# Editing a minibinder against a DUF302 domain-containing protein

The target was a DUF302 domain-containing protein.

Target sequence: MSEDPLKKLSDLASEAHTRIQQVHQHINPVVGVRRGMRDIGIPADAMTIDCLRTRRRIVLVLHDEDPGVLLYQFSTIDEDIGLDFQRMAMADVNVATLFSWMEDYFSDEAPDSPIH

Starting minibinder: RRTEIERIFRRIWRRVQRLLDRLDEDDEDEDDDLDFDAVEELEEMLETVRSYYRSGGQDEFGDADFRIAFALLRFNLRLIRAALRRRRRRLRR

Here is the predicted structure of the unmutated complex.
Amino acid sequence: MSEDPLKKLSDLASEAHTRIQQVHQHINPVVGVRRGMRDIGIPADAMTIDCLRTRRRIVLVLHDEDPGVLLYQFSTIDEDIGLDFQRMAMADVNVATLFSWMEDYFSDEAPDSPIH
Amino acid sequence: RRTEIERIFRRIWRRVQRLLDRLDEDDEDEDDDLDFDAVEELEEMLETVRSYYRSGGQDEFGDADFRIAFALLRFNLRLIRAALRRRRRRLRR
């Protein structure tokens, strides 16, 4: 049968993490797999990708009732998660997808300059 | 042991799924006013859960599952409400 979507997502995130470290040494995201929604009766898994320096968080949701779809949102660690999840087909999710999200969302206007 | 929050979330989830199933079947037993009332009730229940959770001492890190679950339920209710509005406009025309 098809591969477990959470496993696929985890593998993609691991590779994207490796690549982001090679290109932007100061972007060191923390990936968290979260299955706790199942314990409160919601048949879904989540993944959080956190930049602890910027306090930014990418939230990814895989909902059993909507297979083949990734729900995602760009959020923060400290604030409530918003109402507007975006959707894309899991078939379209690849390493480049997650890498560009990490690069775009976890980069700040803080300098590329080595002044300090 | 189960918490009050878990019981309420499970109830909301089941009712959300029933509404989604009804919208997919959209041929029989349609009652727009009851369906909108159901969405409103579920939104109020969900807000009550958030208020209860916040007043009971929120963990900084241990509440990510709650926050994601809350957001997912609100998102689905928003989709249901939008679908109901589209159906209402079609039927009134």
């Amino acid at each position: 049968m098809s591969e477990d979507p959470l496993k696929k997502l985890s593998d993609l995130a691991s590779e994207a993490h490796t690549r982001i470290q090679q290109v932007h040494q100061h972007i060191n995201p923390v990936v968290g797999v979260r299955r706790g929604m199942r314990d409160i009766g919601i048949p879904a898994d989540a993944m959080t990708i956190d930049c602890l320096r910027t306090r930014r968080r990418i939230v990814l949701v895989l909902h059993d009732e909507d297979p083949g779809v990734l729900l995602y949102q760009f959020s923060t660690i400290d604030e409530d998660i918003g109402l507007d999840f975006q959707r894309m087909a899991m078939a379209d999710v690849n390493v480049a997808t997650l890498f560009s999200w990490m690069e775009d969302y976890f980069s700040d206007e803080a300098p590329d300059s080595p002044i300090h | 042991r189960r918490t009050e929050i878990e019981r309420i979330f499970r109830r909301i989830w089941r009712r959300v799924q029933r509404l989604l199933d009804r919208l997919d079947e959209d041929d029989e037993d349609e009652d727009d006013d009851l369906d909108f009332d159901a969405v409103e009730e579920l939104e109020e229940m969900l807000e009550t859960v958030r208020s209860y959770y916040r007043s009971g001492g929120q963990d900084e890190f241990g509440d990510a599952d709650f926050r994601i679950a809350f957001a997912l339920l609100r998102f689905n209710l928003r989709l249901i409400r939008a679908a109901l509005r589209r159906r209402r406009r079609r039927l009134r025309r």

All structures and binding effects here were computed rather than measured, and they may be mistaken.

## Helix 3 beside the target's Leu83 and Arg87

The first mutant, L79R, was predicted to leave the binder about as potent as the starting design, which remained the running best. The binder's Leu79, in helix 3, had no stable contact with the target. Arginine placed a positive charge near the target's Arg87, a pairing that would normally repel but had no evident cost here.

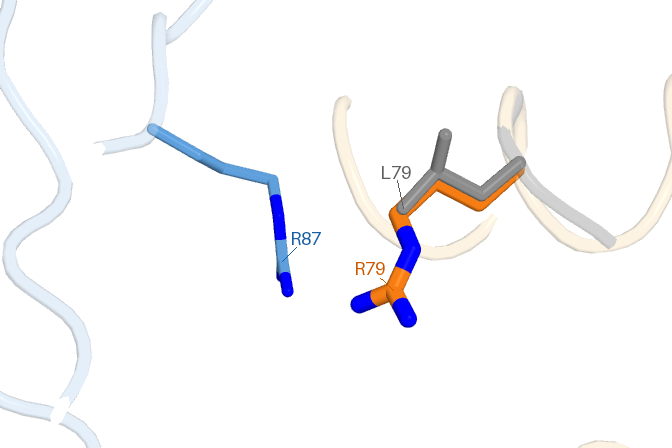
The L79R edit beside target Arg87, with the old side chain in gray, the new one in orange and target residues in blue. Throughout, dashed lines are the polar contacts of just the one model drawn; some don't hold up in repeat predictions, and the text doesn't count them.

Against the target, R78I made for a worse binder in the predictions and was dropped. Arg78, also in helix 3, had formed a salt bridge with the target's Asp84. Isoleucine rested against target Leu83 instead, and the binder's Phe75 lost contact with target Leu71. The new hydrophobic contact apparently did not make up for these losses.

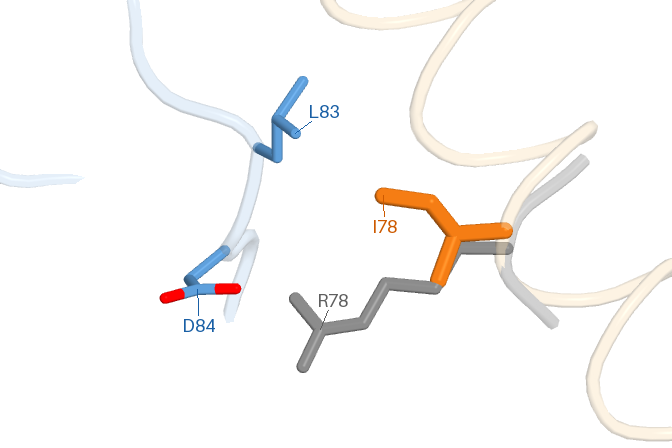
The R78I edit with target Leu83 and Asp84.

## Helix 2 and the patch around the target's Ile40

The binder bearing L42I outperformed the running best in the modelling and replaced it. Neither side chain at this helix 2 position made lasting contact with the target. The differences appeared in helix 1, where Phe9 now met the target's Ile42, and Trp13 and Gln17 met its Glu65. The edit may have acted indirectly, by adjusting how the binder's helices sat together.

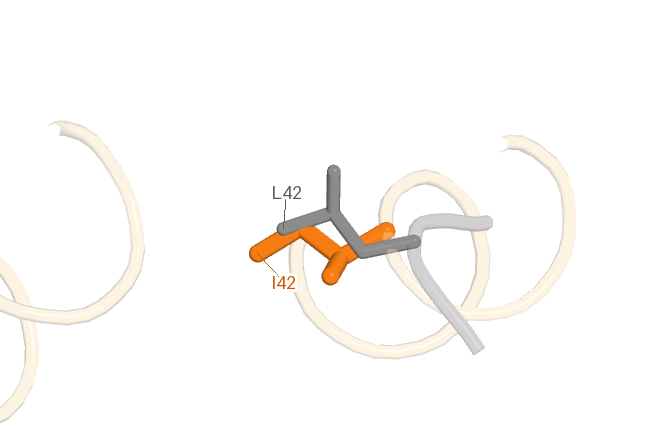
The L42I edit, with no target residue near enough to be drawn.

A69I was computed to be favorable for binding and was carried forward. In helix 3, Ala69 had touched only the target's Met37, whereas isoleucine also reached Ile40, plausibly covering more of this hydrophobic patch.

Helix 1 contacts shifted too. Arg10 gained contact with target Ile40 and a hydrogen bond to the backbone of Asp39, while Trp13 hydrogen-bonded to the backbone of target Gly41. Arg10 no longer lay against Gly41, and the recent contacts of Phe9 with target Ile42 and of Trp13 with target Glu65 disappeared.

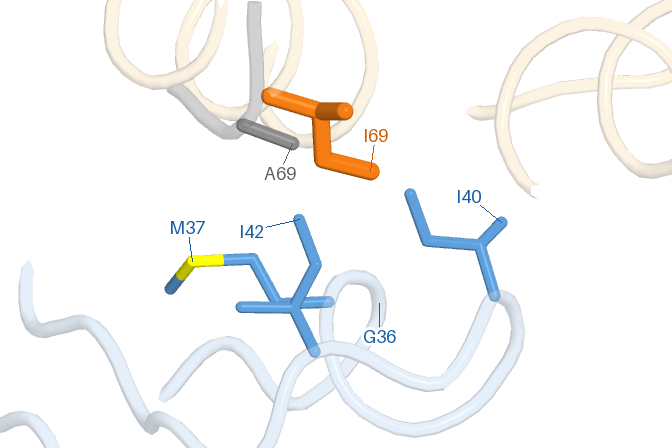
The A69I edit with target Gly36, Met37, Ile40 and Ile42.

Together, F9H and I69L were predicted to render the binder far less potent than the running best, and both were discarded. The binder's Phe9 and Ile69 had each leaned on target Ile40, with Ile69 also touching Met37. The mutant could not be placed reliably on the target. Histidine is more polar than phenylalanine, and leucine branches differently from isoleucine, so either could have disturbed the patch.

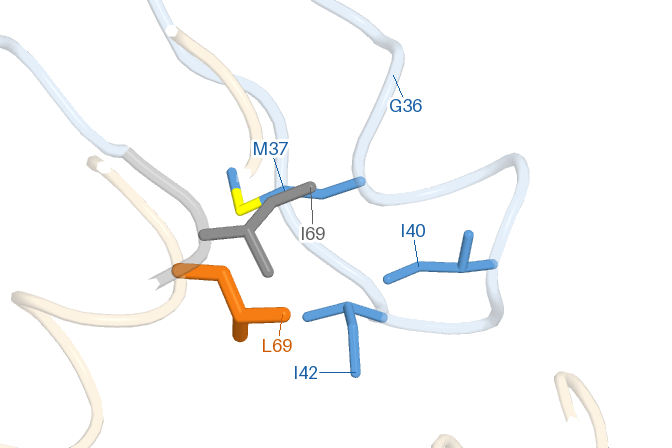
The I69L edit with target Gly36, Met37, Ile40 and Ile42.

R2H with E6M made for a worse predicted binder, and neither was kept. Position 2, in a loop, stayed clear of the target. In helix 1, Glu6 had touched target Ile40 while lying near the like-charged Asp39. Methionine contacted both without that repulsion, and the binder's Arg67 gained contact with target Glu79. These contacts did not explain the decline.

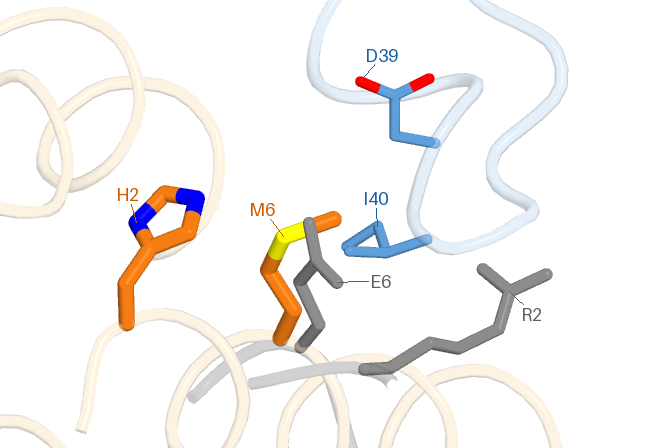
The E6M and R2H edits, with target Asp39 and Ile40.

## The middle of helix 3 and the flanking helix 1

The binder bearing I68V underperformed the running best in the calculations and was set aside. Ile68 had nestled among the target's Met37, Ala46, Val59 and Ile81. Valine, one carbon smaller, retained only Met37. Although the binder's Phe75 gained contact with target Asp84, the smaller side chain probably left this hydrophobic pocket underfilled.

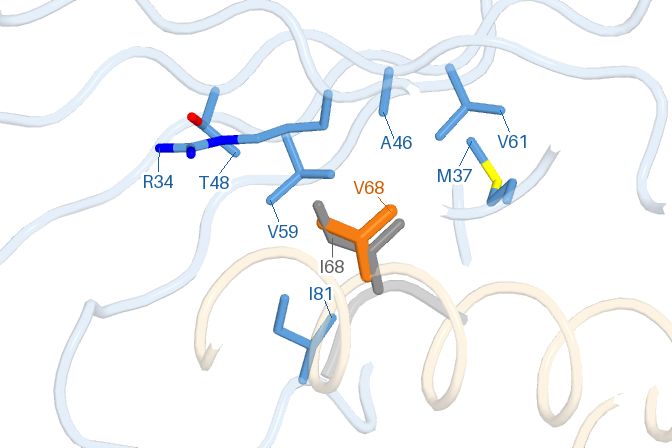
The I68V edit with target residues including Met37, Ala46, Val59 and Ile81.

The pair L72A and L73G was predicted to be strongly unfavorable and was rejected. Leu72 had only grazed the target's Met37, Ile42, Leu71 and Phe85, and Leu73 had just brushed Ile42, yet the mutant had no dependable binding position. Both edits removed hydrophobic bulk, and glycine tends to destabilize helices, so the damage may have extended to helix 3 itself.

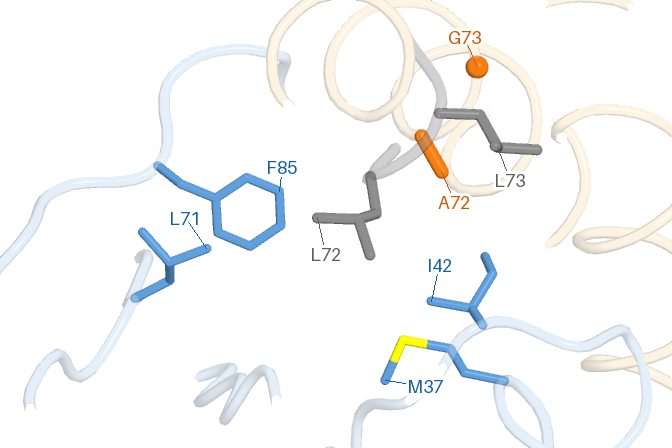
The L72A and L73G edits laid onto the earlier design's pose, with target Met37, Ile42, Leu71 and Phe85.

I68M combined with A71K was expected to render the binder far less potent, so the running best stood. Ile68 had filled its pocket, and the binder's Ala71 had sat against target Ile81 and Phe85. No trustworthy complex emerged for the mutant. A long, charged lysine may have fitted poorly against those hydrophobic residues, though the flexible methionine could also have been responsible.

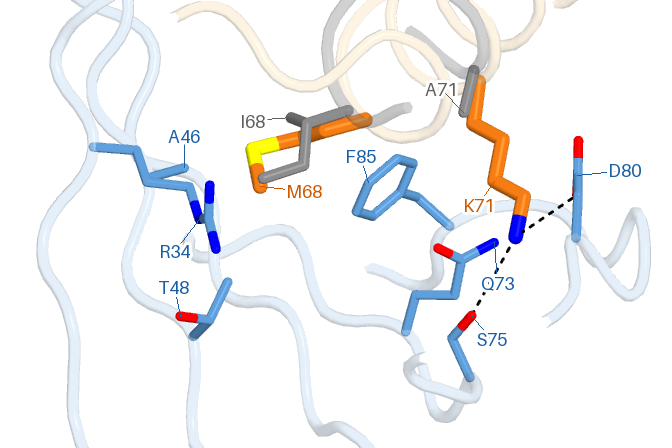
The I68M and A71K edits with target residues including Ala46, Thr48, Asp80 and Phe85.

E6K made for an essentially unchanged binder in the predictions and was not adopted. Lysine kept the contact with target Ile40 and turned the like-charge pairing with Asp39 into a salt bridge. Such pairs can contribute little when water competes for both charges, which might have been the case here.

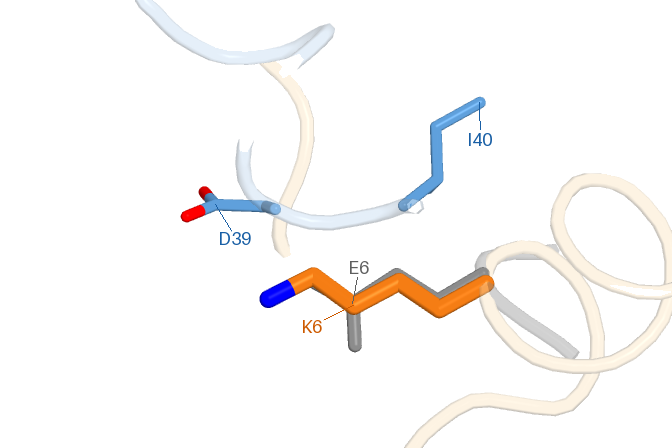
The E6K edit with target Asp39 and Ile40.

The binder bearing I68E fell far below the running best in the modelling and was abandoned. Where isoleucine had fitted among target Met37, Ala46, Val59 and Ile81, glutamate left the binding arrangement uncertain. Burying a carboxylate among nonpolar side chains is costly because it must shed water. As with valine, the result suggested that this pocket needed ample hydrophobic filling.

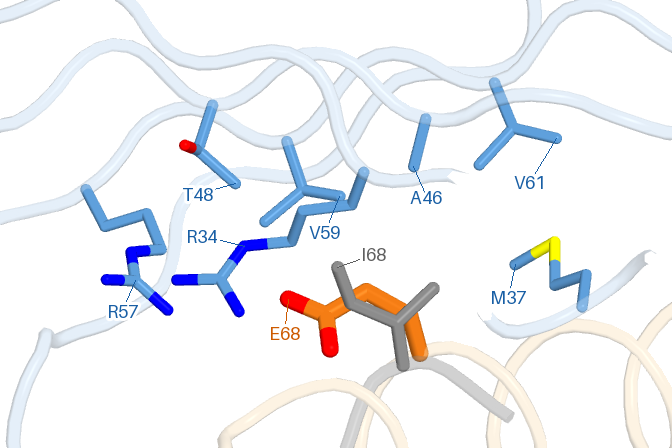
The I68E edit with target residues including Met37, Ala46, Arg57 and Val59.

R10D with R67L was computed to be highly unfavorable, and neither edit was retained. The binder's Arg10 had hydrogen-bonded to the backbone of target Asp39 and touched Ile40. Its Arg67 had hydrogen-bonded to the backbone of target Glu79, formed a salt bridge with Asp80 and lain against Ile81. The mutant had no convincing placement. Both edits removed positive charge beside acidic residues, a likely cause, but their effects could not be separated.

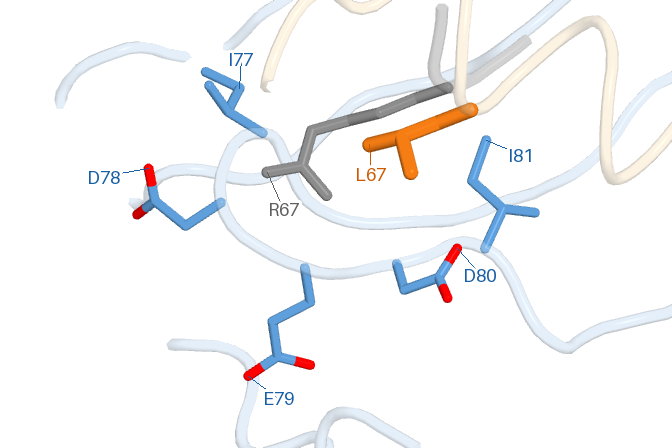
The R67L edit with target residues Ile77 through Ile81.

R74Y was predicted to render the binder far less potent than the running best and was dropped. Both arginine and tyrosine at this helix 3 position rested on target Leu83, and the binder's Arg67 even gained a hydrogen bond to the backbone of target Ile77. The contacts therefore offered no explanation. A flexible, positive side chain may simply have suited this acidic neighborhood better than a rigid ring.

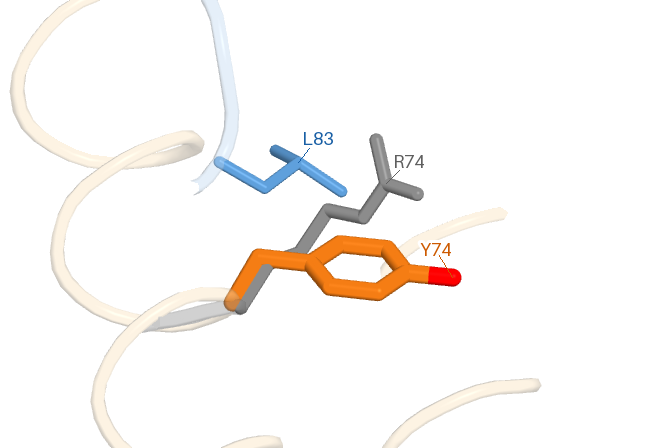
The R74Y edit with target Leu83.

## The target's acidic loop, Arg57 and Arg34, and the binder's periphery

Against the target, R67K with F75L made for a better predicted binder, which became the running best. Lys67 kept the hydrogen bond to the backbone of target Glu79 and added one to that of Ile77. It lay along Glu79, Asp80 and Ile81, though without arginine's salt bridge to Asp80. The binder's Phe75 had pressed against target Leu71 and Phe85, whereas leucine only skimmed Leu83 and Phe85.

Elsewhere, the binder's Trp13 settled against target Gly41, and its Asp65 formed a salt bridge with target Arg34. A closer fit to the loop was a plausible reason for the gain, but neither edit was tested alone.

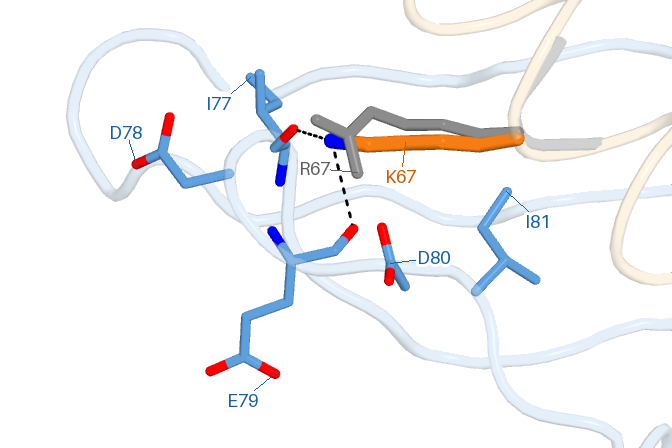
The R67K edit with target residues Ile77 through Ile81.

The binder bearing D63E, L79R and A83R, all in helix 3, outperformed the running best in the predictions and took its place. Asp63 had scarcely reached target Ile77, while the longer glutamate formed a salt bridge with target Arg57. The binder's Lys67 now lay near that same positive residue and stopped resting against Glu79.

Binder positions 79 and 83 had no persistent target contact before or after, and L79R alone had earlier made little difference. The new salt bridge was thus the most direct explanation, although D63E was never isolated.

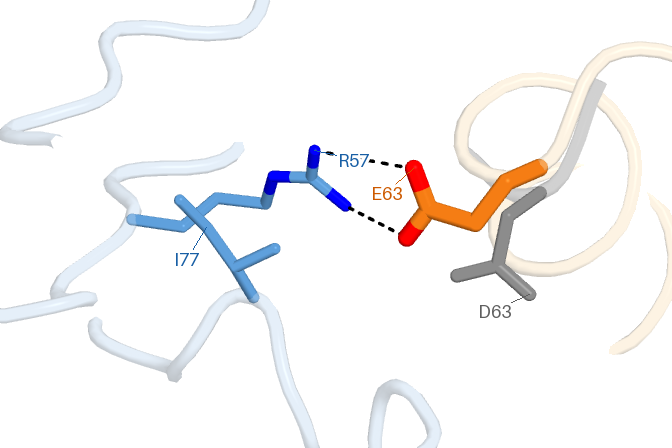
The D63E edit with target Arg57 and Ile77.

D65L with I68E was predicted to be strongly unfavorable and was discarded. The edits removed the binder's salt bridge to target Arg34 and put a charge into the pocket around target Met37 and Val59. No reliable complex was obtained. Because I68E alone had done similar harm in an earlier design, it could have accounted for the result, leaving the effect of D65L unknown.

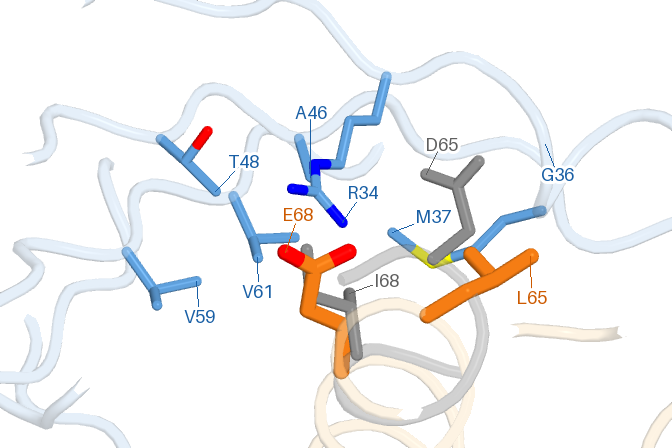
The I68E and D65L edits with target residues including Arg34, Met37, Ala46 and Val59.

D26A with V49A was expected to leave the binder about as potent as the running best, and the pair was not carried forward. Asp26 sat in a binder loop and Val49 in helix 2. Neither they nor the alanines engaged the target consistently, in keeping with the lack of effect.

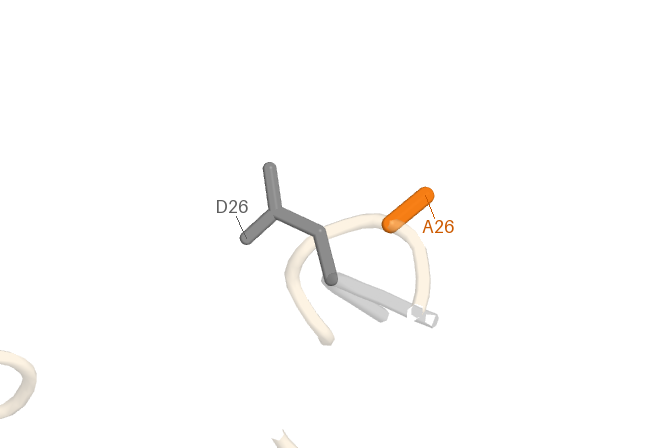
The D26A edit, with no target residue near enough to be drawn.

## The interface as a whole

The best design carried L42I, D63E, R67K, A69I, F75L, L79R and A83R. It was predicted to bind far better than the starting design, with a confidently modelled interface.

Final sequence: RRTEIERIFRRIWRRVQRLLDRLDEDDEDEDDDLDFDAVEEIEEMLETVRSYYRSGGQDEFGEADFKIIFALLRLNLRRIRARLRRRRRRLRR

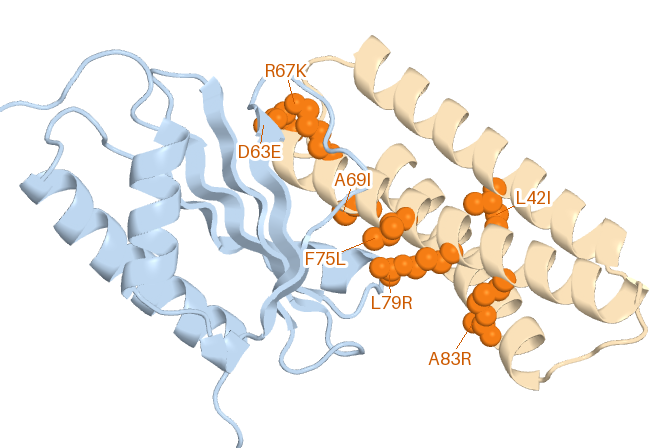
The final complex, with the target in pale blue, the binder in pale orange and side chains differing from the start as orange spheres.

The predictions favored a hydrophobic center on helix 3. Ile68 filled the pocket of target Met37, Ala46, Val59 and Ile81, supported by Ile69 on Met37, a small Ala71 against Ile81, and Leu72 on Met37 and Val61. From helix 1, Phe9, Arg10 and Trp13 covered the target's stretch from Asp39 to Pro43.

Around that center, the favored design matched the target's charges. Its Glu63 and Asp65 paired with target Arg57 and Arg34. Positive side chains faced the acidic loop, with Lys67 bonding to its backbone, Arg50 and Arg54 pairing with Asp80, Arg74 resting on Leu83 and Arg78 pairing with Asp84.

The predictions argued against shrinking or charging binder position 68, stripping Leu72 and Leu73 together, or replacing Arg74 with tyrosine or Arg78 with isoleucine. They also showed that an added salt bridge, as at position 6, did not always help, while an edit away from the contact surface, such as L42I, could.